The target is a bacterial pyridoxamine 5'-phosphate oxidase N-terminal domain-containing protein.

Target sequence: MKLSESILHVLLSAQAKALATTGPAGLNVVPVSTVRIIEDEVYLVDCFFNKTRQNLQAENEVALTFWSGLIGYQLKAETEYLSFGGAFEKISKWAQQHYPERKVHGVIKLKPVEIFDISVPRL

Starting nanobody, numbered sequentially along the chain: QVQLQESGGGLVQAGGSLRLSCKASGITVSSYNMTWYRQAPGKERELVALITIDGQEYTVDSVKGRFTISRDNVQNTVYLEMNNLKPEDTAVYYCNALDSRTGQSYWGQGTQVTVSS

The two are predicted to dock like this:
Amino acid sequence: MKLSESILHVLLSAQAKALATTGPAGLNVVPVSTVRIIEDEVYLVDCFFNKTRQNLQAENEVALTFWSGLIGYQLKAETEYLSFGGAFEKISKWAQQHYPERKVHGVIKLKPVEIFDISVPRL
Amino acid sequence: QVQLQESGGGLVQAGGSLRLSCKASGITVSSYNMTWYRQAPGKERELVALITIDGQEYTVDSVKGRFTISRDNVQNTVYLEMNNLKPEDTAVYYCNALDSRTGQSYWGQGTQVTVSS
């Protein structure tokens, strides 16, 4: 499926994001910050993952929640963990320019499967 | 007190170009997610382009390849460069600054862009 422009806007602009994974390291949830768009595909960036990286390399089903104020979504996605190739190289170069102290271990291509609106109604 | 002031709108022939500016005071544009919206008569306000704190740019499909958002941190200004303008681009263009931590946003008063055929 393709994310609507309004949902993608929240995904790109929200500071609060959390990624849930399962796999060899068990159920795990971590904050994520960086989202990159390469050729209309959405990527997360692995600079600091540990248990999450172990899970992502073994299992491809994730849930990502992201919100800004009272507007929020949960995205169910399939992932591809990449530590080589064009998208990995482009994102690694970008990260070296913007966060030179960080090492990019991999990038996570997201394939959206299902989206839920979890926004809190304003009264 | 936060203020966003848009400028650079006007009347232009189809195929022409304009550069919109959004000058900010009371905030630093590099610390906010900055967005251009537009609203044509009788239509809902719609997203045009955004630039995040991290410098990720995004433009909607209807203007992709024609419009470019950019940020000048020295001038504390966000720009929308509009090329190959079409009559359907006619609208009031608004600048928005969003603090993604709190959901607080600020709006400018808008600048009119009119594209004649």

All structures and binding effects here come from computation, and none has been measured.

The first step introduces Y to R at position 58, in the binder's CDR2, and lowers its predicted affinity for the target. Y58 rests against L8 and L12, two leucines on a target helix, whereas with arginine the model cannot place the binder reliably. A charged group is probably a poor partner for this greasy patch. The starting design remains the template, the best design so far, on which each substitution is made.

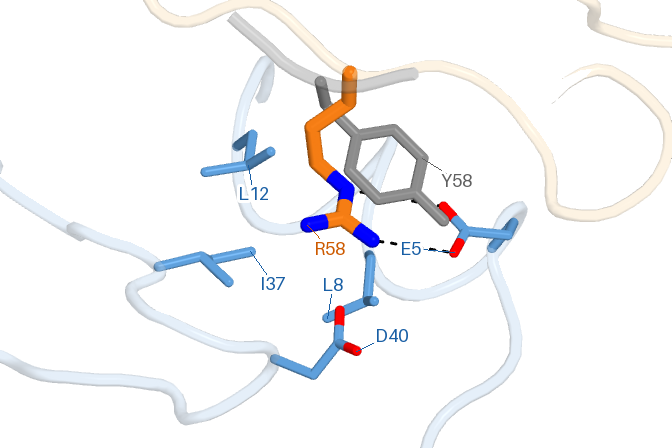
Y to R at binder position 58 near target L8, L12 and I37, with the old side chain in gray, the new one in orange and target residues in blue. Here and below, any dashes link polar atoms that lie close in one sampled model; some don't hold up in repeat predictions, and the text doesn't count them.

Carrying Y to N at position 58, the binder is probably a much weaker binder than the template, and its pose becomes uncertain. Asparagine is short and polar, so it likely offers little to replace the ring's contact with target L8 and L12. The tyrosine stays.

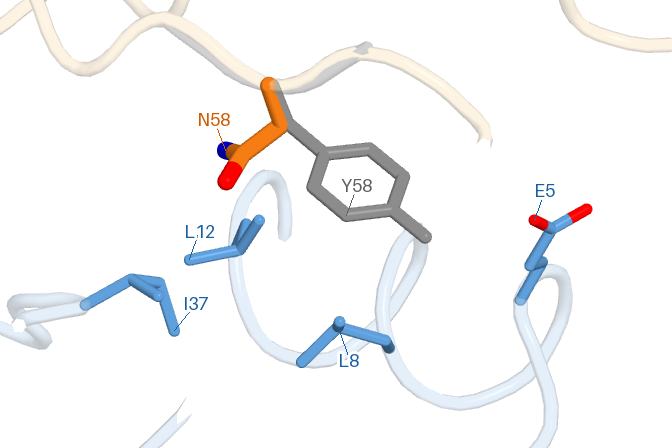
Y to N at binder position 58, laid onto the earlier design's pose, with target E5, L8, L12 and I37.

Under L to K at position 98, in CDR3, predicted binding is better. The leucine only grazes target S13 and S68, and the lysine only grazes S68. Lysine may be more comfortable beside these small polar residues, but such faint contacts do not really explain the gain. K98 joins the template.

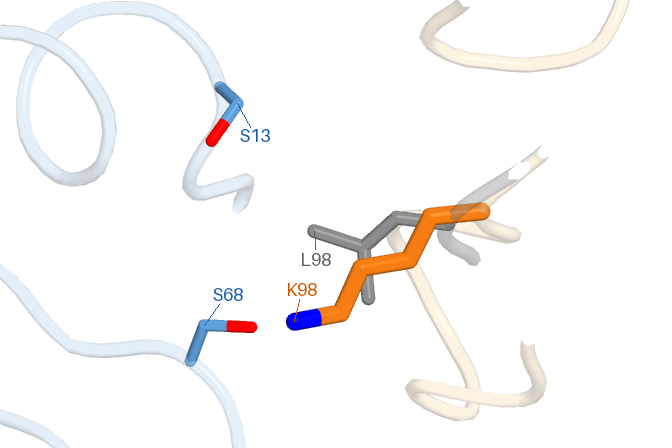
L to K at binder position 98, with target S13 and S68.

Introducing Y to K at position 58 sharply lowers the binder's predicted affinity. The tyrosine's contact with target L8 and L12 gives way to a complex with no dependable arrangement. As with arginine, the likely problem is a charge that needs water or a polar partner being placed against leucines. The substitution is dropped.

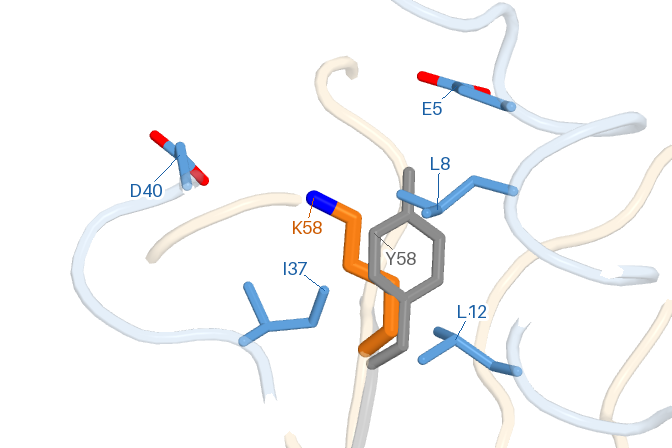
Y to K at binder position 58, with target E5, L8, L12, I37 and D40.

With D to A at position 54, in CDR2, the binder is expected to be far weaker than the template. D54 lies against target W94 and hydrogen bonds to target Y99, while the alanine variant has no trustworthy pose. A methyl group cannot accept a hydrogen bond and covers less surface, so it probably gives up an anchor on this aromatic part of the target. D54 is kept.

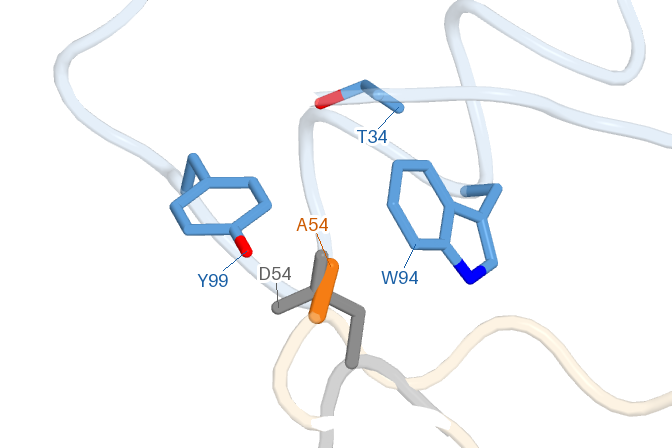
D to A at binder position 54, with target T34, W94 and Y99.

Under Y to L at position 58, modelled binding improves. Leucine keeps the contacts with target L8 and L12 and adds H9. Other binder residues gain too: T35 forms a hydrogen bond to target H9, L47 reaches target E5, and L50 meets target L12.

A plausible reading is that a compact hydrophobic side chain suits the leucine patch and lets the helix settle closer than the bulkier tyrosine allows. That also fits the losses with arginine, asparagine and lysine, none of which offers a purely nonpolar surface. The template now carries L58 and K98.

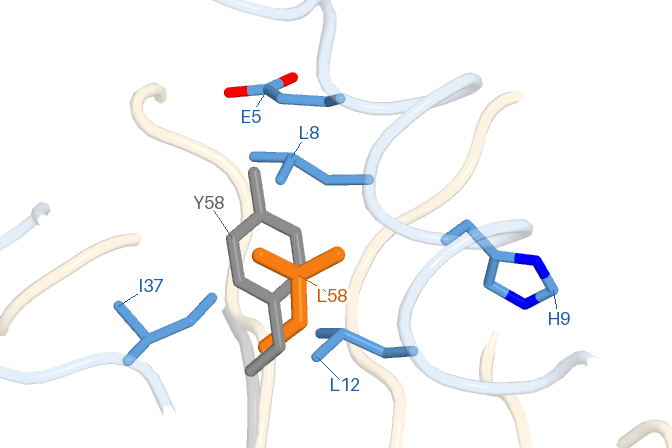
Y to L at binder position 58, with target E5, L8, H9, L12 and I37.

Introducing N to G at position 33, in CDR1, greatly reduces predicted affinity. N33 sits against target S13 and hydrogen bonds to its backbone, and with glycine the binder's placement is unresolved. Removing the side chain probably leaves a gap over S13, and glycine may also loosen the binder's own backbone. The template is unchanged.

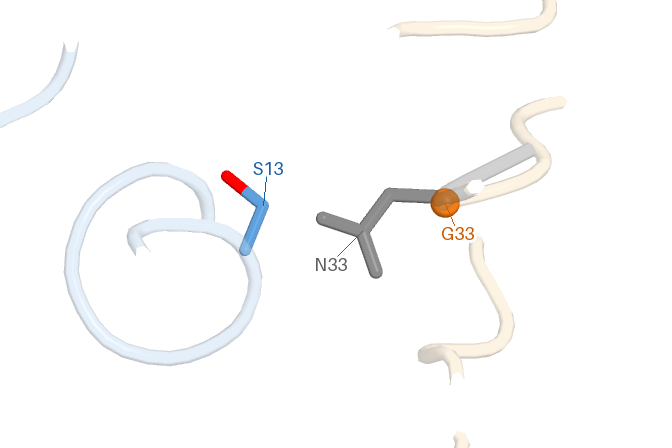
N to G at binder position 33, with target S13.

Carrying Q to W at position 56, in CDR2, the binder probably binds far more weakly than the template. Q56 fits against target L12, R36 and I37, with hydrogen bonds to R36 and to the backbone of I37. The tryptophan variant yields no convincing complex. Its large, rigid ring is unlikely to fit the same space or to reproduce the amide's bonding to the target strand, and glutamine stays.

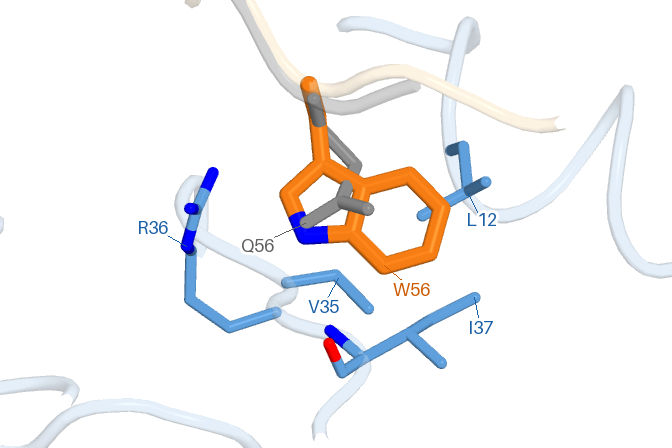
Q to W at binder position 56, laid onto the earlier design's pose, with target L12, V35, R36 and I37.

Under I to V at position 53, also in CDR2, predicted binding is essentially unaffected. Neither residue makes a lasting contact with the target, so trimming one carbon here seems to matter little, even right beside the binder's D54. With nothing gained, the template keeps isoleucine.

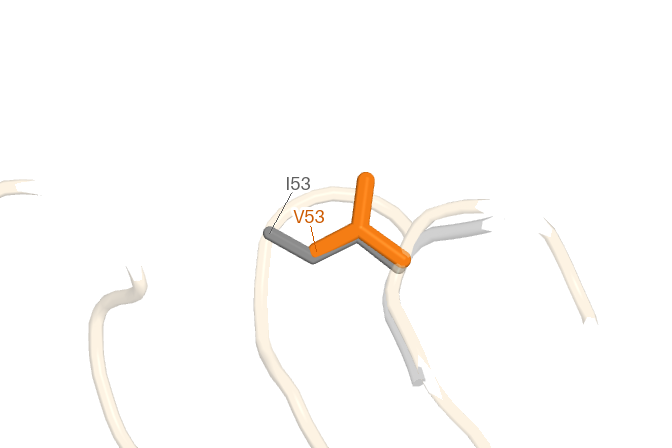
I to V at binder position 53, with no target residue close enough to be drawn.

Introducing S to Y at position 100, in CDR3, lowers the computed affinity. In the template, serine only brushes target S13, Q15 and S68. Tyrosine makes firmer contact with Q15, but the hydrogen bond from binder T35 to target H9 disappears. The larger side chain may nudge the binder away from its seat on the helix, costing more than the local contact earns. It is not carried forward.

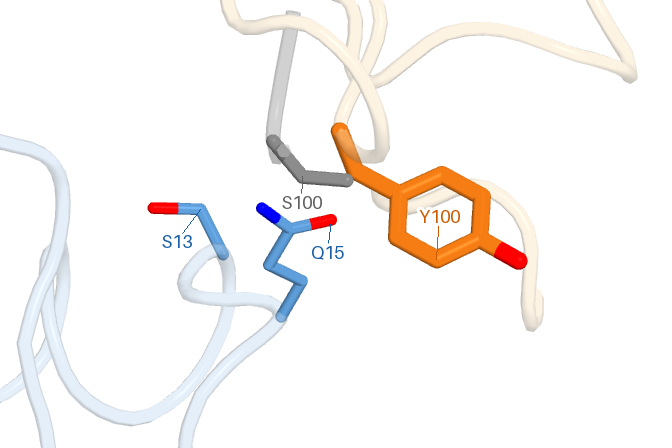
S to Y at binder position 100, with target S13 and Q15.

With Q to V at position 56, the binder is predicted to be much weaker than the template, and the model no longer settles on a pose. Valine could in principle suit target L12 and I37, but it is short and cannot make glutamine's hydrogen bonds to R36 and the I37 backbone. Since a small replacement fares as poorly as a large one, bulk alone is an unlikely explanation. Q56 is retained.

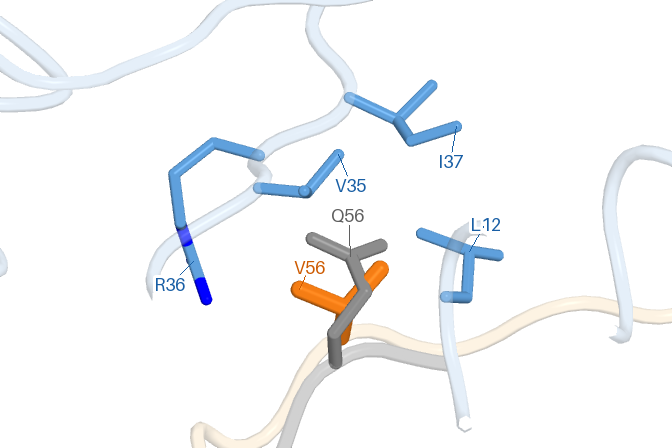
Q to V at binder position 56, with target L12, V35, R36 and I37.

Under S to R at position 100, modelled binding is worse. Like tyrosine, arginine turns serine's light touch into a real contact with target Q15, and again binder T35 loses its hydrogen bond to target H9. Two chemically different side chains produce the same trade, which points to their size as the cause. The serine remains.

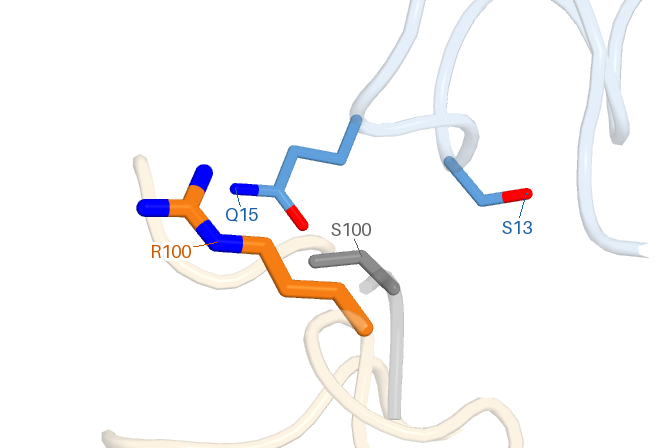
S to R at binder position 100, with target S13 and Q15.

Introducing Q to M at position 56 causes a large drop in predicted affinity and leaves the binding geometry in doubt. Methionine is close to glutamine in length and flexibility, so it might be expected to lie against target L12, R36 and I37, but it lacks the amide. Together with tryptophan and valine, this suggests that the hydrogen bonds to R36 and the I37 backbone are what make glutamine valuable. The template keeps it.

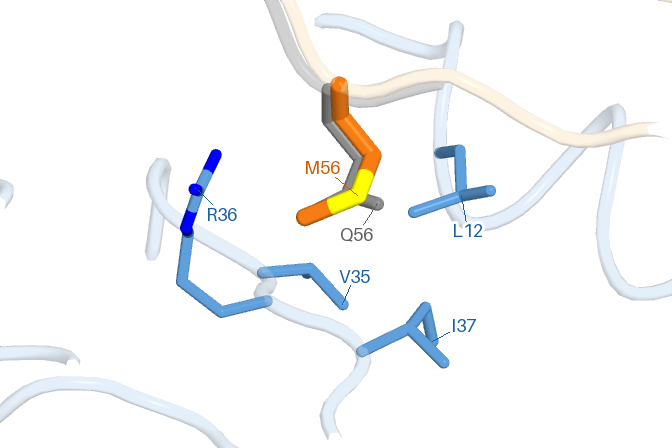
Q to M at binder position 56, with target L12, V35, R36 and I37.

Carrying T to E at position 52, in CDR2, the binder is probably far weaker than the template. T52 nestles against target L12, whereas the glutamate variant cannot be positioned with any certainty. A longer, charged side chain likely crowds this spot and pays to shed water beside the leucine, and the target's nearby R36 does not appear to compensate. Threonine stays.

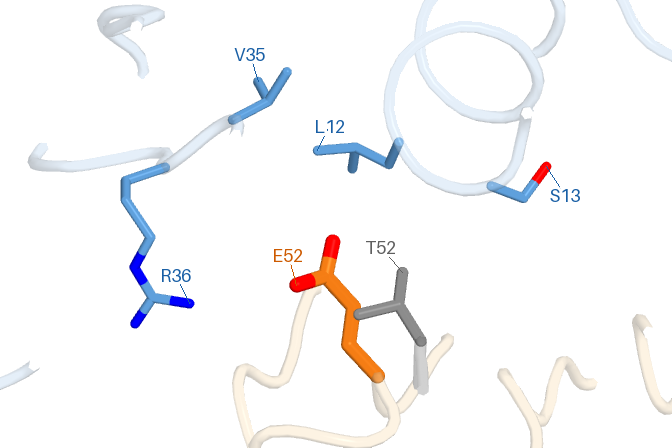
T to E at binder position 52, with target L12, S13, V35 and R36.

Under N to H at position 33, predicted binding is better. Histidine still lies against target S13, although asparagine's hydrogen bond to the S13 backbone is gone. That bond is therefore probably dispensable, and the glycine result more likely reflects having no side chain at all. The ring may cover S13 more effectively, but the contacts alone do not establish why it does better. H33 joins L58 and K98 in the template.

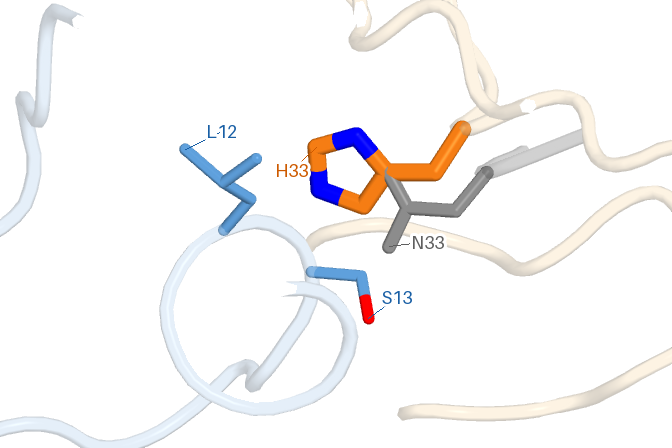
N to H at binder position 33, with target L12 and S13.

Introducing D to N at position 54 lowers the binder's expected affinity. Asparagine preserves both the contact with target W94 and the hydrogen bond that the binder's backbone makes to it, but loses the contact and hydrogen bond with target Y99. The two side chains are nearly the same shape, so the carboxylate is probably the better acceptor for the tyrosine hydroxyl. Retaining W94 may be why this costs less than alanine did. D54 is kept.

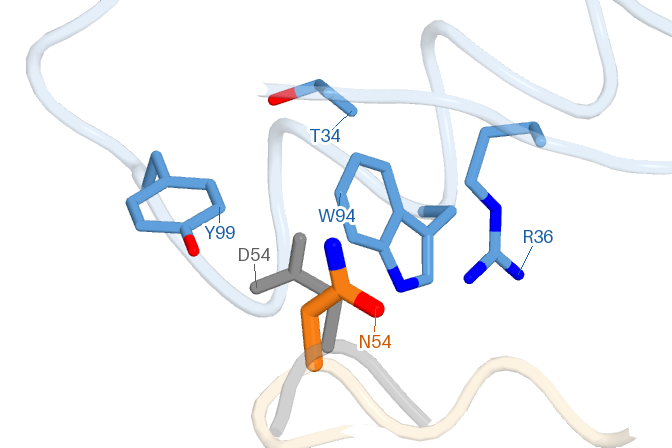
D to N at binder position 54, with target T34, R36, W94 and Y99.

With V to I at position 29, in CDR1, the binder is probably stronger than the template. Neither valine nor isoleucine is in steady touch with the target, so the contacts do not explain this result. The extra carbon might help support the loop from within, though that is conjecture. I29 is carried forward.

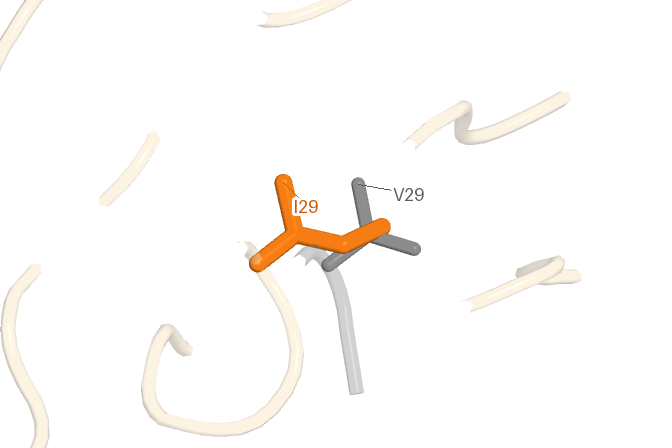
V to I at binder position 29, with no target residue close enough to be drawn.

Under T to D at position 35, in CDR1, computed binding is much worse. Aspartate still touches target H9 and hydrogen bonds to it, just as threonine does. The losses are elsewhere, as binder L47 parts from target E5 and binder L58 from target H9. A charge next to these leucines may disturb the fit of the helix, so preserving a hydrogen bond is not enough. The template keeps T35.

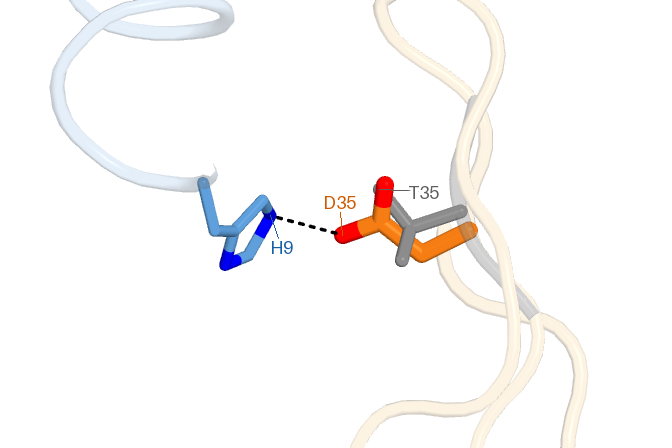
T to D at binder position 35, with target H9.

The best design overall carries V to I at position 29, N to H at position 33, Y to L at position 58 and L to K at position 98. It is predicted to bind far better than the starting nanobody, and its interface is modelled with confidence. In this complex, binder K98 hydrogen bonds to target S68, and the backbone of binder D54 bonds to target H98 as well as W94.

Final sequence: QVQLQESGGGLVQAGGSLRLSCKASGITISSYHMTWYRQAPGKERELVALITIDGQELTVDSVKGRFTISRDNVQNTVYLEMNNLKPEDTAVYYCNAKDSRTGQSYWGQGTQVTVSS

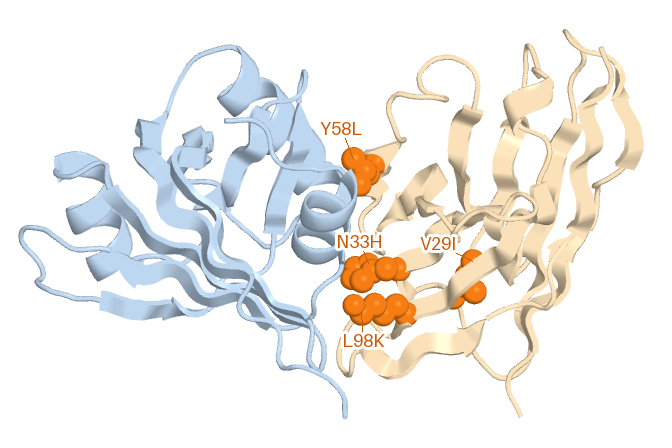
The whole final complex, with the target in pale blue, the binder in pale orange and the side chains that differ from the start as orange spheres.

For this target, the predictions favor a close, largely nonpolar fit over the helix bearing L8, H9, L12 and S13. On the binder, that means leucine at position 58 alongside L47 and L50, a small uncharged threonine at 52, threonine at 35 to bond with target H9, and histidine at 33 against target S13. Beside the helix, they favor specific polar partners: glutamine at 56 for target R36 and the I37 backbone, and aspartate at 54 for target W94 and Y99. Lysine at 98 and isoleucine at 29 also help, for less clear reasons. In the framework, binder V60 touches target E5, while D61 and K64 form salt bridges with target K2 and D40 respectively, though no step tests these.

The predictions disfavor charged or short polar residues at binder position 58, acidic ones at 35 and 52, hydrophobic replacements at 56, loss of the carboxylate at 54 and loss of the side chain at 33. Position 100 is best left small, since reaching for target Q15 comes at the expense of the modelled hydrogen bond to target H9.